# A nanobody against ribonuclease VapC

The target is ribonuclease VapC from Ferroacidibacillus organovorans: MKILLDTNVILRFILKDHDTMSPAARDLISKAASGEVQLLLDSVIIAECCFVLSGRVYAFSKSDIASVISKMITLKGIIVDDARRINDALELFSKHNVDFADAYLAAAAKIEDLFIASFDRDFSKLGVSVYGL

The starting nanobody, numbered sequentially rather than by an antibody scheme: QVQLQESGGGLVQAGGSLRLTCALSERNDDIATLGWFRQPPGKEREFVASLNLFFGIIHYTDSVKGRFTISRDNAENTLYLQMNSLKTEDTAVYYCAASKILLGSRLELYDYWGQGTQVTVSS

Predicted structure:
């Protein structure tokens, strides 16, 4: 059975901050770890998790966030579209002052040898080619 | 409510080894991360190592990498810190701690704390 995974479920899993939803989230992720279910995890959901967890409210370290998400996507029942691009993006996110969305774009540019069109100077710090605007 | 008890501290010469032990009084399904922290004389409490119980993720602060090893005996409900090649700057009160959160390098995220054990490294 394939199930789409939503941001709030991941947050409840990580934070253990809700009496009923957090145990349910941890049970669901455990079923994915055993291969009992398949959870589809889109990169947009990963980006939202990274944004929320690293934001002013929670202020978790980007290294901790990247470590947990990188391990979560290795579970048998966690299905992602592009594990290489996601892992490369998580590494850039953890090591540089960029959000996951920019890191994800930079990872794609490196993998496919493409230019990035952007007004943001942060991309030059990630070692990618910037298209002149 | 989980209680944590450290032991194994003491006086040791530089270059020596100690093994710290943290006994947890009961299992708590809410605990997601176990950690070791230390407070050097006149300084703030600082992160040493953590072990994520769900994924097995281990993290060390840079100054102890390659010298310290965090581990757990699940059957004994015990956390360990093996400290090798000790330096005088490792002198501190060492605390074990537990958190409900899967992210574990920040001190303020830990809910349960031991009372600490003194480690003194002499030259």
């Amino acid at each position: 059975m394939k199930i789409l995974l939503d941001t709030n479920v991941i947050l409840r899993f990580i934070l253990k901050d809700h009496d009923t939803m957090s145990p349910a989230a941890r049970d669901l992720i455990s079923k994915a770890a055993s291969g009992e279910v398949q959870l589809l995890l889109d990169s947009v959901i990963i980006a939202e998790c990274c944004f929320v967890l690293s934001g002013r409210v929670y202020a978790f370290s980007k290294s901790d966030i990247a470590s947990v998400i990188s391990k979560m996507i290795t579970l048998k029942g966690i299905i992602v579209d592009d594990a290489r691009r996601i892992n490369d993006a998580l590494e850039l996110f953890s090591k540089h002052n960029v959000d996951f969305a920019d890191a994800y774009l930079a990872a794609a540019a490196k993998i496919e040898d493409l230019f990035i069109a952007s007004f943001d100077r942060d991309f030059s710090k990630l070692g990618v080619s910037v298209y002149g605007l | 409510q989980v209680q944590l008890q450290e032991s194994g501290g003491g006086l040791v010469q530089a270059g020596g080894s100690l093994r710290l032990t943290c006994a947890l009084s009961e299992r708590n399904d809410d605990i997601a991360t176990l950690g070791w922290f230390r407070q050097p004389p006149g300084k703030e409490r600082e992160f040493v190592a953590s072990l994520n119980l769900f994924f097995g993720i281990i993290h060390y602060t840079d100054s102890v990498k390659g010298r310290f090893t965090i581990s757990r005996d699940n059957a004994e409900n015990t956390l360990y810190l093996q400290m090798n090649s000790l330096k005088t700057e490792d002198t501190a009160v060492y605390y074990c701690a537990a958190s409900k959160i899967l992210l574990g390098s920040r001190l303020e995220l830990y809910d349960y704390w031991g009372q600490g054990t003194q480690v003194t490294v002499s030259s």

Nothing here has been assayed; every structure and every effect on binding is a model's prediction.

Trial 1. F55Y on the binder sends predicted binding sharply down from the starting design. Phe55, in CDR2, lies against the target's Phe13, Val68, Lys71, Met72 and Leu75, a largely nonpolar patch. With tyrosine there, the model cannot place the nanobody reliably. The only addition is a hydroxyl, so the patch probably lacks either room for it or a hydrogen-bond partner. The start remains the working design.

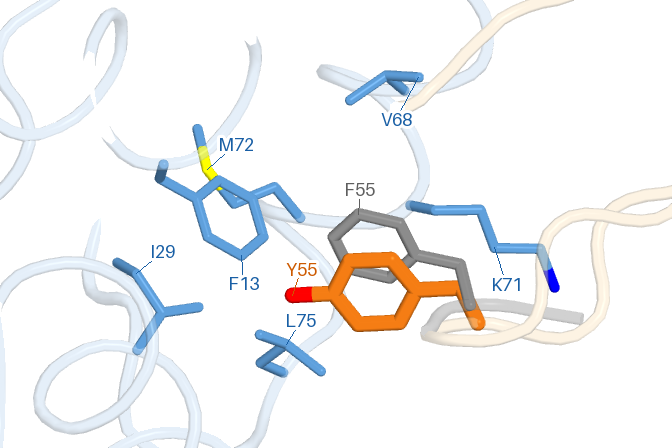
F55Y laid onto the earlier pose near target Phe13, Val68 and Met72, with the old side chain gray, the new one orange and target residues blue. In every panel, a dashed line is a polar contact in that particular model; only those that persist from model to model count as bonds in the text.

Trial 2. Following L103G and R106N, both in CDR3, the complex shows impaired predicted binding. Leu103 contacts the target's Ile14, Phe60, Asp64, Ile65 and Val68, while Arg106 hydrogen-bonds to the target backbone at Tyr58 and Ala59. The variant has no dependable pose. Glycine removes a well-surrounded hydrophobic side chain and asparagine has much less reach than arginine, so either could be responsible. Neither is kept.

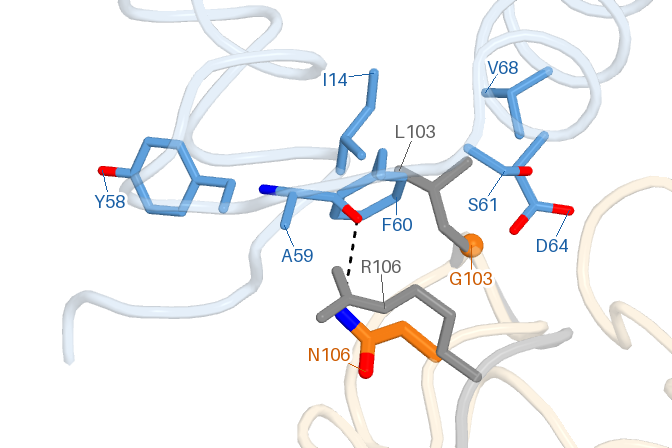
L103G and R106N beside target Ile14, Tyr58, Ala59, Phe60 and Val68.

Trial 3. Judged against the working design, S105Y with R106F confers greatly diminished predicted binding. The binder's Ser105 hydrogen-bonds to target Asp64 through both backbone and side chain, and Arg106 bonds to the backbone of the target loop just before it. With two aromatic rings in their place, the docking becomes uncertain. Tyrosine probably cannot put its hydroxyl where serine does, and phenylalanine has no side-chain donor at all. Both are dropped.

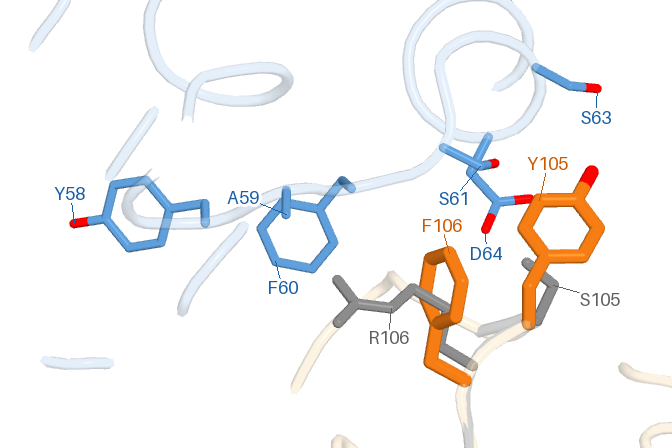
S105Y and R106F, superposed on the earlier pose, near target Tyr58, Ala59 and Asp64.

Trial 4. Computationally, the binder carrying F55Y and G104R binds very unfavorably compared with the working design. Gly104 in CDR3 only grazes target Asp64, and an arginine might in principle pair with that carboxylate, but no trustworthy complex emerges to show it. F55Y alone already causes a large loss, so we learn little about the arginine. The working design stays as it is.

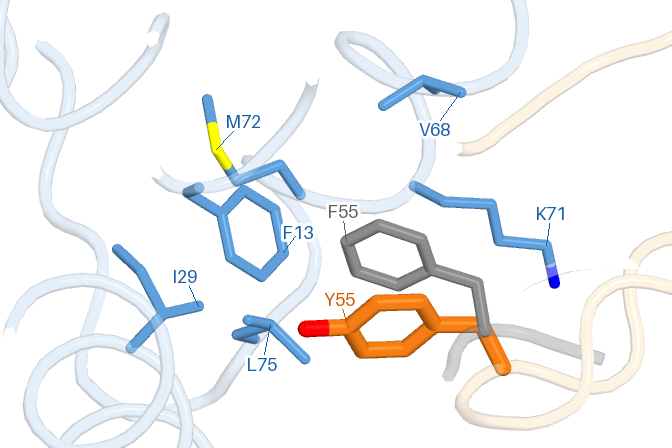
F55Y on the earlier pose, among target Phe13, Val68, Lys71, Met72 and Leu75.

Trial 5. With F55L on the binder, predicted binding is down, though less steeply than with tyrosine. Leucine keeps the position hydrophobic, yet the model does not settle on a binding mode. I infer that the patch around target Phe13 and Met72 needs the size and flat face of a phenyl ring as well as its nonpolar character. Phe55 stays.

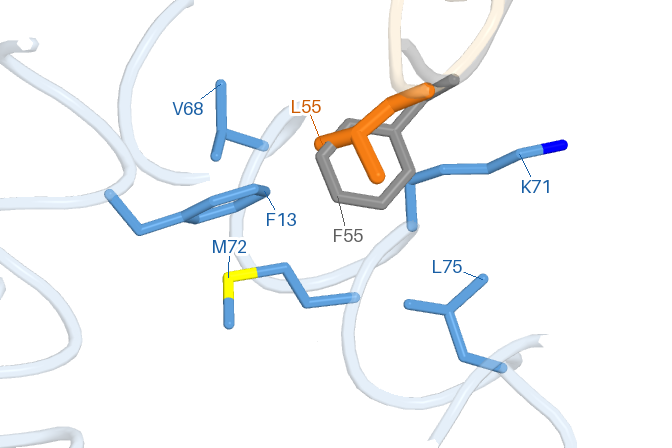
F55L with target Phe13, Val68, Lys71, Met72 and Leu75.

Trial 6. After I57T and L103E, the modelled complex shows severely impaired binding. Ile57 in CDR2 rests on the target helix at Ser67, Val68 and Lys71, and threonine makes it smaller and more polar. Glutamate at 103 would put a negative charge among the target's hydrophobic side chains and beside its Asp64. That looks the costlier substitution, but they come together and leave no reliable pose to inspect. Neither goes forward.

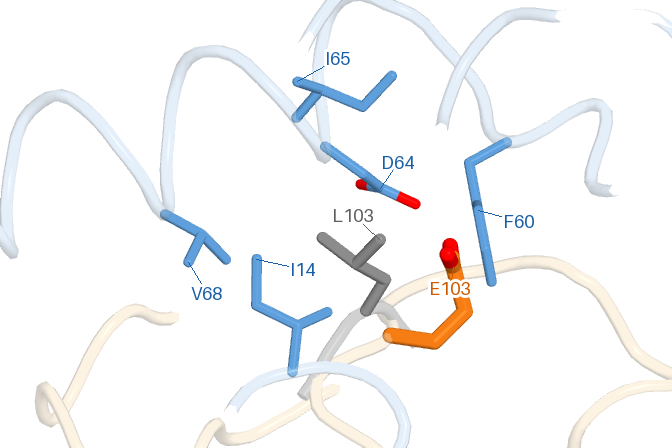
L103E, overlaid on the earlier pose, with target Ile14, Phe60, Asp64, Ile65 and Val68.

Trial 7. Against the working design, T33V with L109R confers improved predicted binding. Position 33, in CDR1, makes no persistent target contact as either residue. In CDR3, Arg109 keeps the leucine's packing on target Phe60 and adds a hydrogen bond to the backbone of Tyr58, as suits a side chain with an aliphatic stem and a polar tip. The binder's Ile101 also picks up target Ile14, and its Leu103 picks up target Leu53. The arginine offers the more visible explanation, though the valine may contribute indirectly. Both enter the working design.

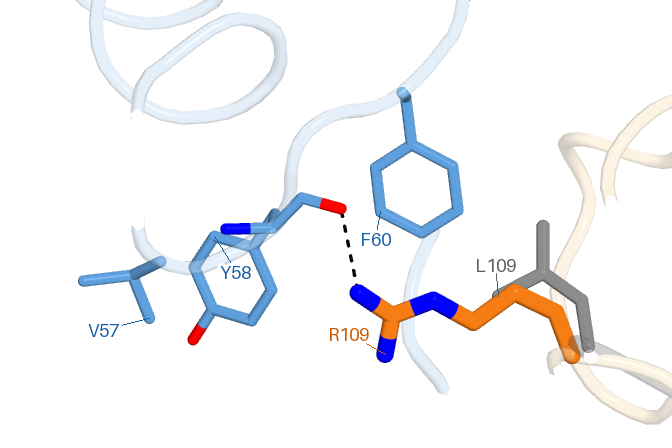
L109R beside target Val57, Tyr58 and Phe60.

Trial 8. In the calculation, the binder carrying I101T binds favorably compared with the working design. Ile101 in CDR3 packs against target Ile14, Leu15 and Phe60. Threonine gives up Ile14, keeps the other two and hydrogen-bonds to the backbone of Leu15. Further along the loop, Gly104 gains a backbone hydrogen bond to target Asp64 and Ser105 packs against that same aspartate, while Arg109 loses its bond to Tyr58. The site seems to suit a branched side chain that can both pack and bond. Thr101 is carried forward.

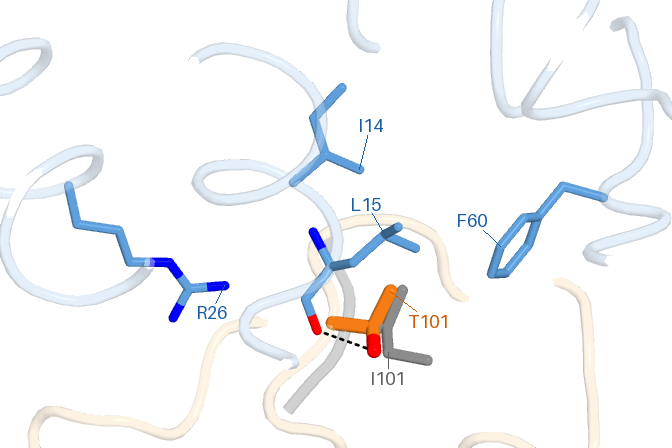
I101T with target Ile14, Leu15, Arg26 and Phe60.

Trial 9. F54L, T101S and R109L on the binder bring predicted binding down. In CDR2, Leu54 hardly reaches target Phe13, on which Phe54 rested. Ser101 still touches target Leu15 but loses Phe60, and its hydrogen bond moves to the backbone of Ile14. Leu109 contacts Phe60 as the arginine did. Elsewhere the binder's Asp30 gains a salt bridge to target Arg26, and Phe55 loses target Val68. The missing threonine methyl is a plausible cause, but the three effects cannot be separated. The set is discarded.

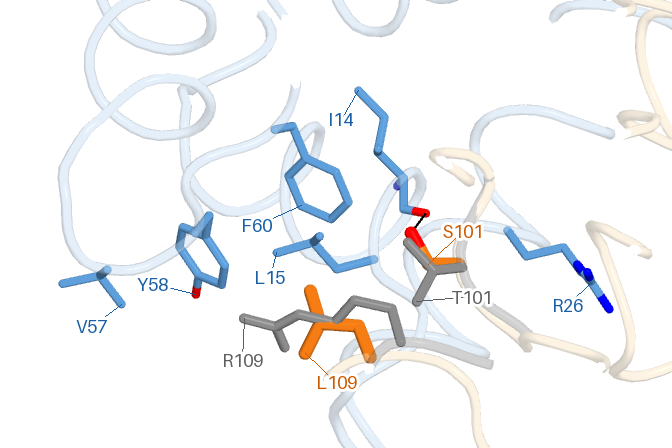
T101S and R109L near target Ile14, Leu15, Tyr58 and Phe60.

Trial 10. Following I57F and L102R, the complex shows heavily impaired predicted binding. Leu102 in CDR3 packs on target Phe13 and Ile14 and makes a backbone-to-backbone hydrogen bond with Ile14. Arginine would bring a positive charge to this nonpolar spot, near the target's Lys16 and Arg26, while phenylalanine at 57 may be too bulky against the helix around Val68. The variant's placement is too uncertain to test either idea, and both substitutions are left behind.

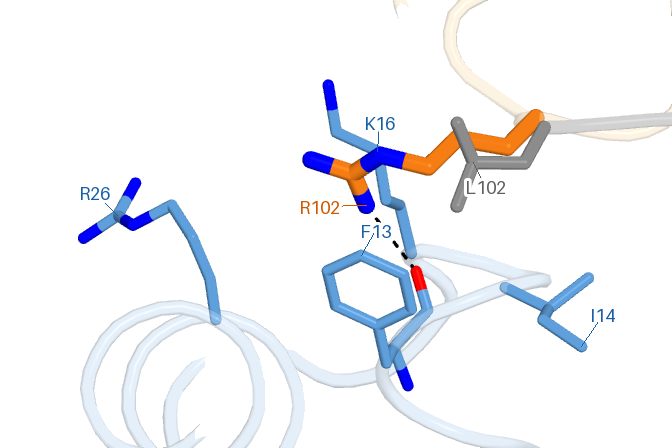
L102R with target Phe13, Ile14, Lys16 and Arg26.

Trial 11. Relative to the working design, G104S confers improved predicted binding. The backbone hydrogen bond from binder position 104 to target Asp64 survives, and the new hydroxyl adds another. Ser104 and Ser105 now each hold the aspartate through backbone and side chain. Small donors suit a carboxylate well, and the added bond probably explains the gain. Ser104 joins the working design.

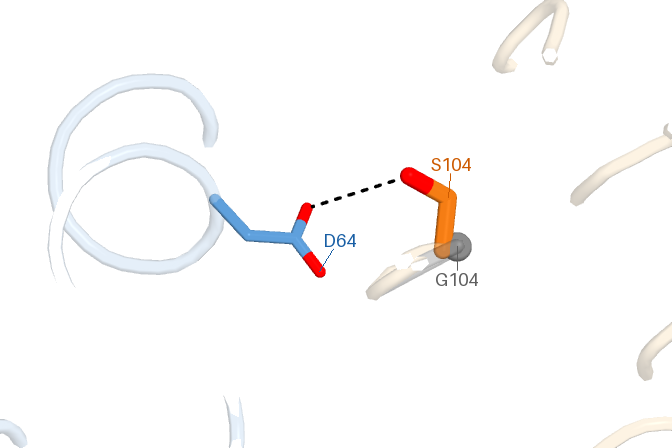
G104S next to target Asp64.

Trial 12. Computationally, the binder carrying D29G binds far less favorably than the working design. Neither residue at this CDR1 position makes lasting contact with the target, yet the interface shifts. Ser104 loses its backbone bond to target Asp64, and Ser105 loses both its packing there and its bond to the backbone of target Ser61. New bonds from the binder's His59 to Asp64 and from Arg109 to the Tyr58 backbone evidently do not compensate. Glycine may loosen CDR1 and disturb the neighboring loops, though the contacts do not establish that. Asp29 is retained.

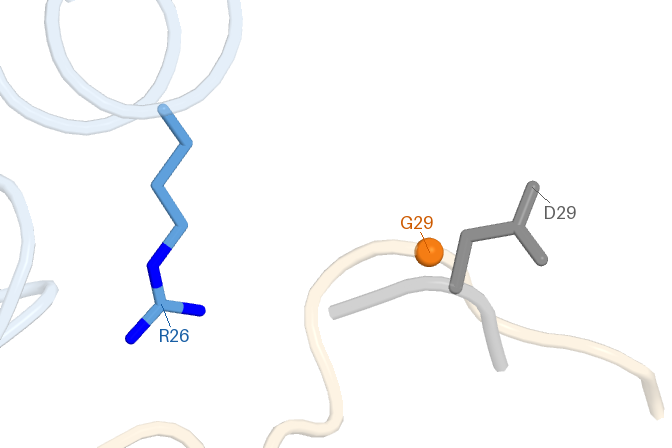
D29G with target Arg26.

Trial 13. L103N, S104N and S105N on the binder take predicted binding far below the working design. Leu103 by now touches target Ile14, Leu53, Phe60, Asp64, Ile65 and Val68, and the two serines grip Asp64. With three asparagines, the model finds no convincing arrangement. An amide is a poor substitute for leucine in a hydrophobic pocket, and it may be too long to reproduce the serines' bonds. The blame cannot be apportioned, and none of the three is kept.

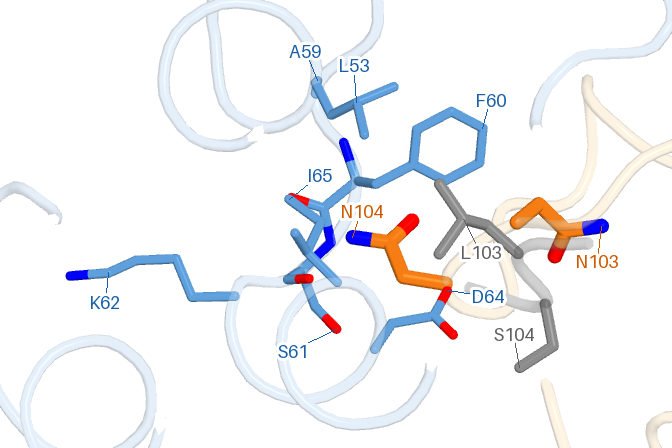
L103N and S104N, placed on the earlier pose, near target Leu53, Phe60, Asp64 and Ile65.

Trial 14. Following F55G, the complex shows greatly impaired predicted binding. Glycine removes the whole ring that covers target Phe13, Val68, Lys71, Met72 and Leu75, and no well-defined pose remains. Taken with tyrosine and leucine, this suggests a patch that needs filling and is particular about shape and polarity. The working design keeps Phe55.

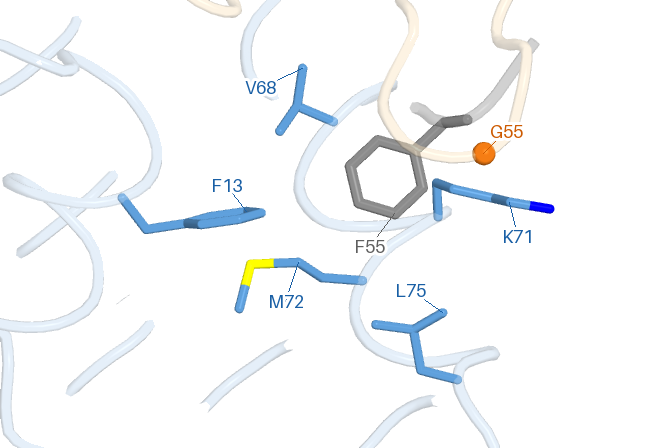
F55G facing target Phe13, Val68, Lys71, Met72 and Leu75.

Trial 15. Judged against the working design, D111I confers improved predicted binding. This CDR3 position has no stable target contact before or after, and the only change at the interface is that the binder's Arg106 loses its hydrogen bond to the backbone of target Ala59. The contacts do not explain the gain; an effect on the conformation of CDR3 is one possibility. Ile111 is carried forward.

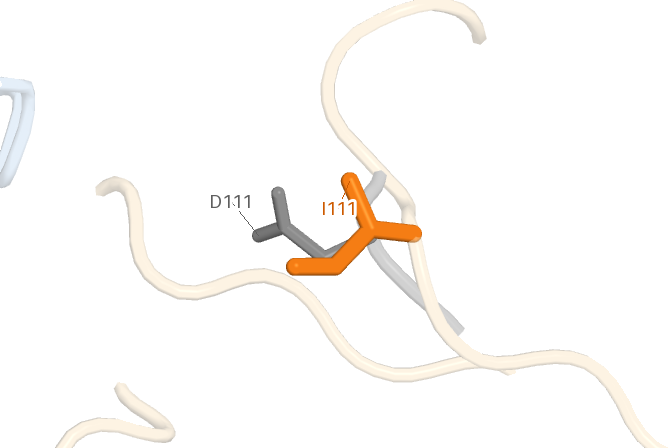
D111I, with no target residue close enough to be drawn.

Trial 16. In the model, the binder carrying F54L, S99T and L107I binds favorably compared with the working design. Phe54 packs on target Phe13 and Ile29, whereas leucine only brushes Phe13. Positions 99 and 107, in CDR3, have no consistent target contact in either form. Phe55 also loses target Phe13, and the binder's Asp30 and Lys100 lose their backbone hydrogen bonds to target Arg26. These losses cannot account for a gain, although the two β-branched residues might steady CDR3. F54L was also in the unfavorable set of trial 9, so its own effect is unresolved. All three are kept.

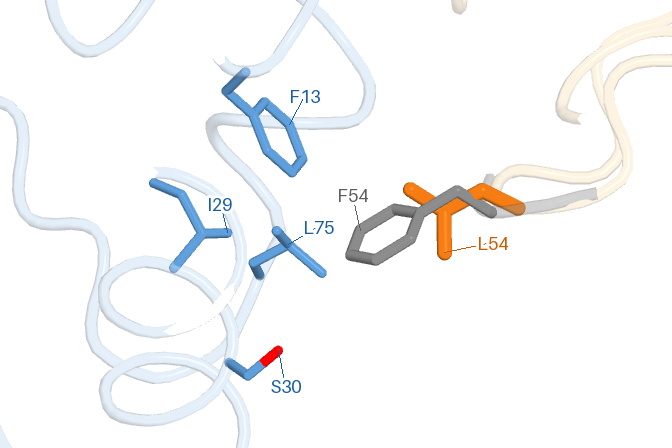
F54L near target Phe13, Ile29, Ser30 and Leu75.

That last variant is the best of the run. It carries T33V, F54L, S99T, I101T, G104S, L107I, L109R and D111I, has a confidently modelled interface, and is predicted to bind far better than the start.

The final sequence: QVQLQESGGGLVQAGGSLRLTCALSERNDDIAVLGWFRQPPGKEREFVASLNLLFGIIHYTDSVKGRFTISRDNAENTLYLQMNSLKTEDTAVYYCAATKTLLSSRIERYIYWGQGTQVTVSS

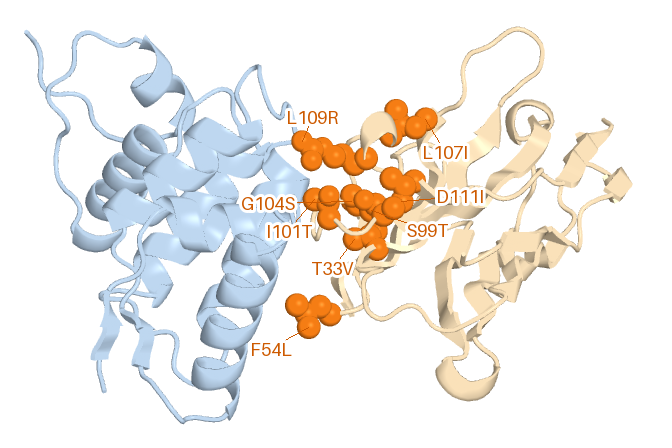
The whole final complex, with the target pale blue, the binder pale orange and side chains that differ from the start as orange spheres.

The predictions favor a binder that covers the target's hydrophobic surface with CDR2 and CDR3 and sets small hydrogen-bond donors beside that packing. Position 55 wants phenylalanine against target Val68, Lys71, Met72 and Leu75. Ile57 on the same helix, Leu102 on target Phe13 and Ile14, and Leu103 in the pocket lined by target Ile14, Leu53, Phe60, Ile65 and Val68 appear best left aliphatic, though they were changed only in combinations.

For the polar contacts, the model favors threonine at 101, packing on target Leu15 and bonding to its backbone, and serines at 104 and 105 around target Asp64. Arginines at 106 and 109 lie against the target loop at Phe60, with weaker evidence that their identity matters. Positions without target contacts count too, since both Asp29 and Ile111 are preferred over the alternative tried. The changes to avoid, on these predictions, are tyrosine, leucine or glycine at 55 and glycine at 29, and probably also polar or charged residues at 102 and 103, loss of the side chain at 103, and bulky replacements for the two serines.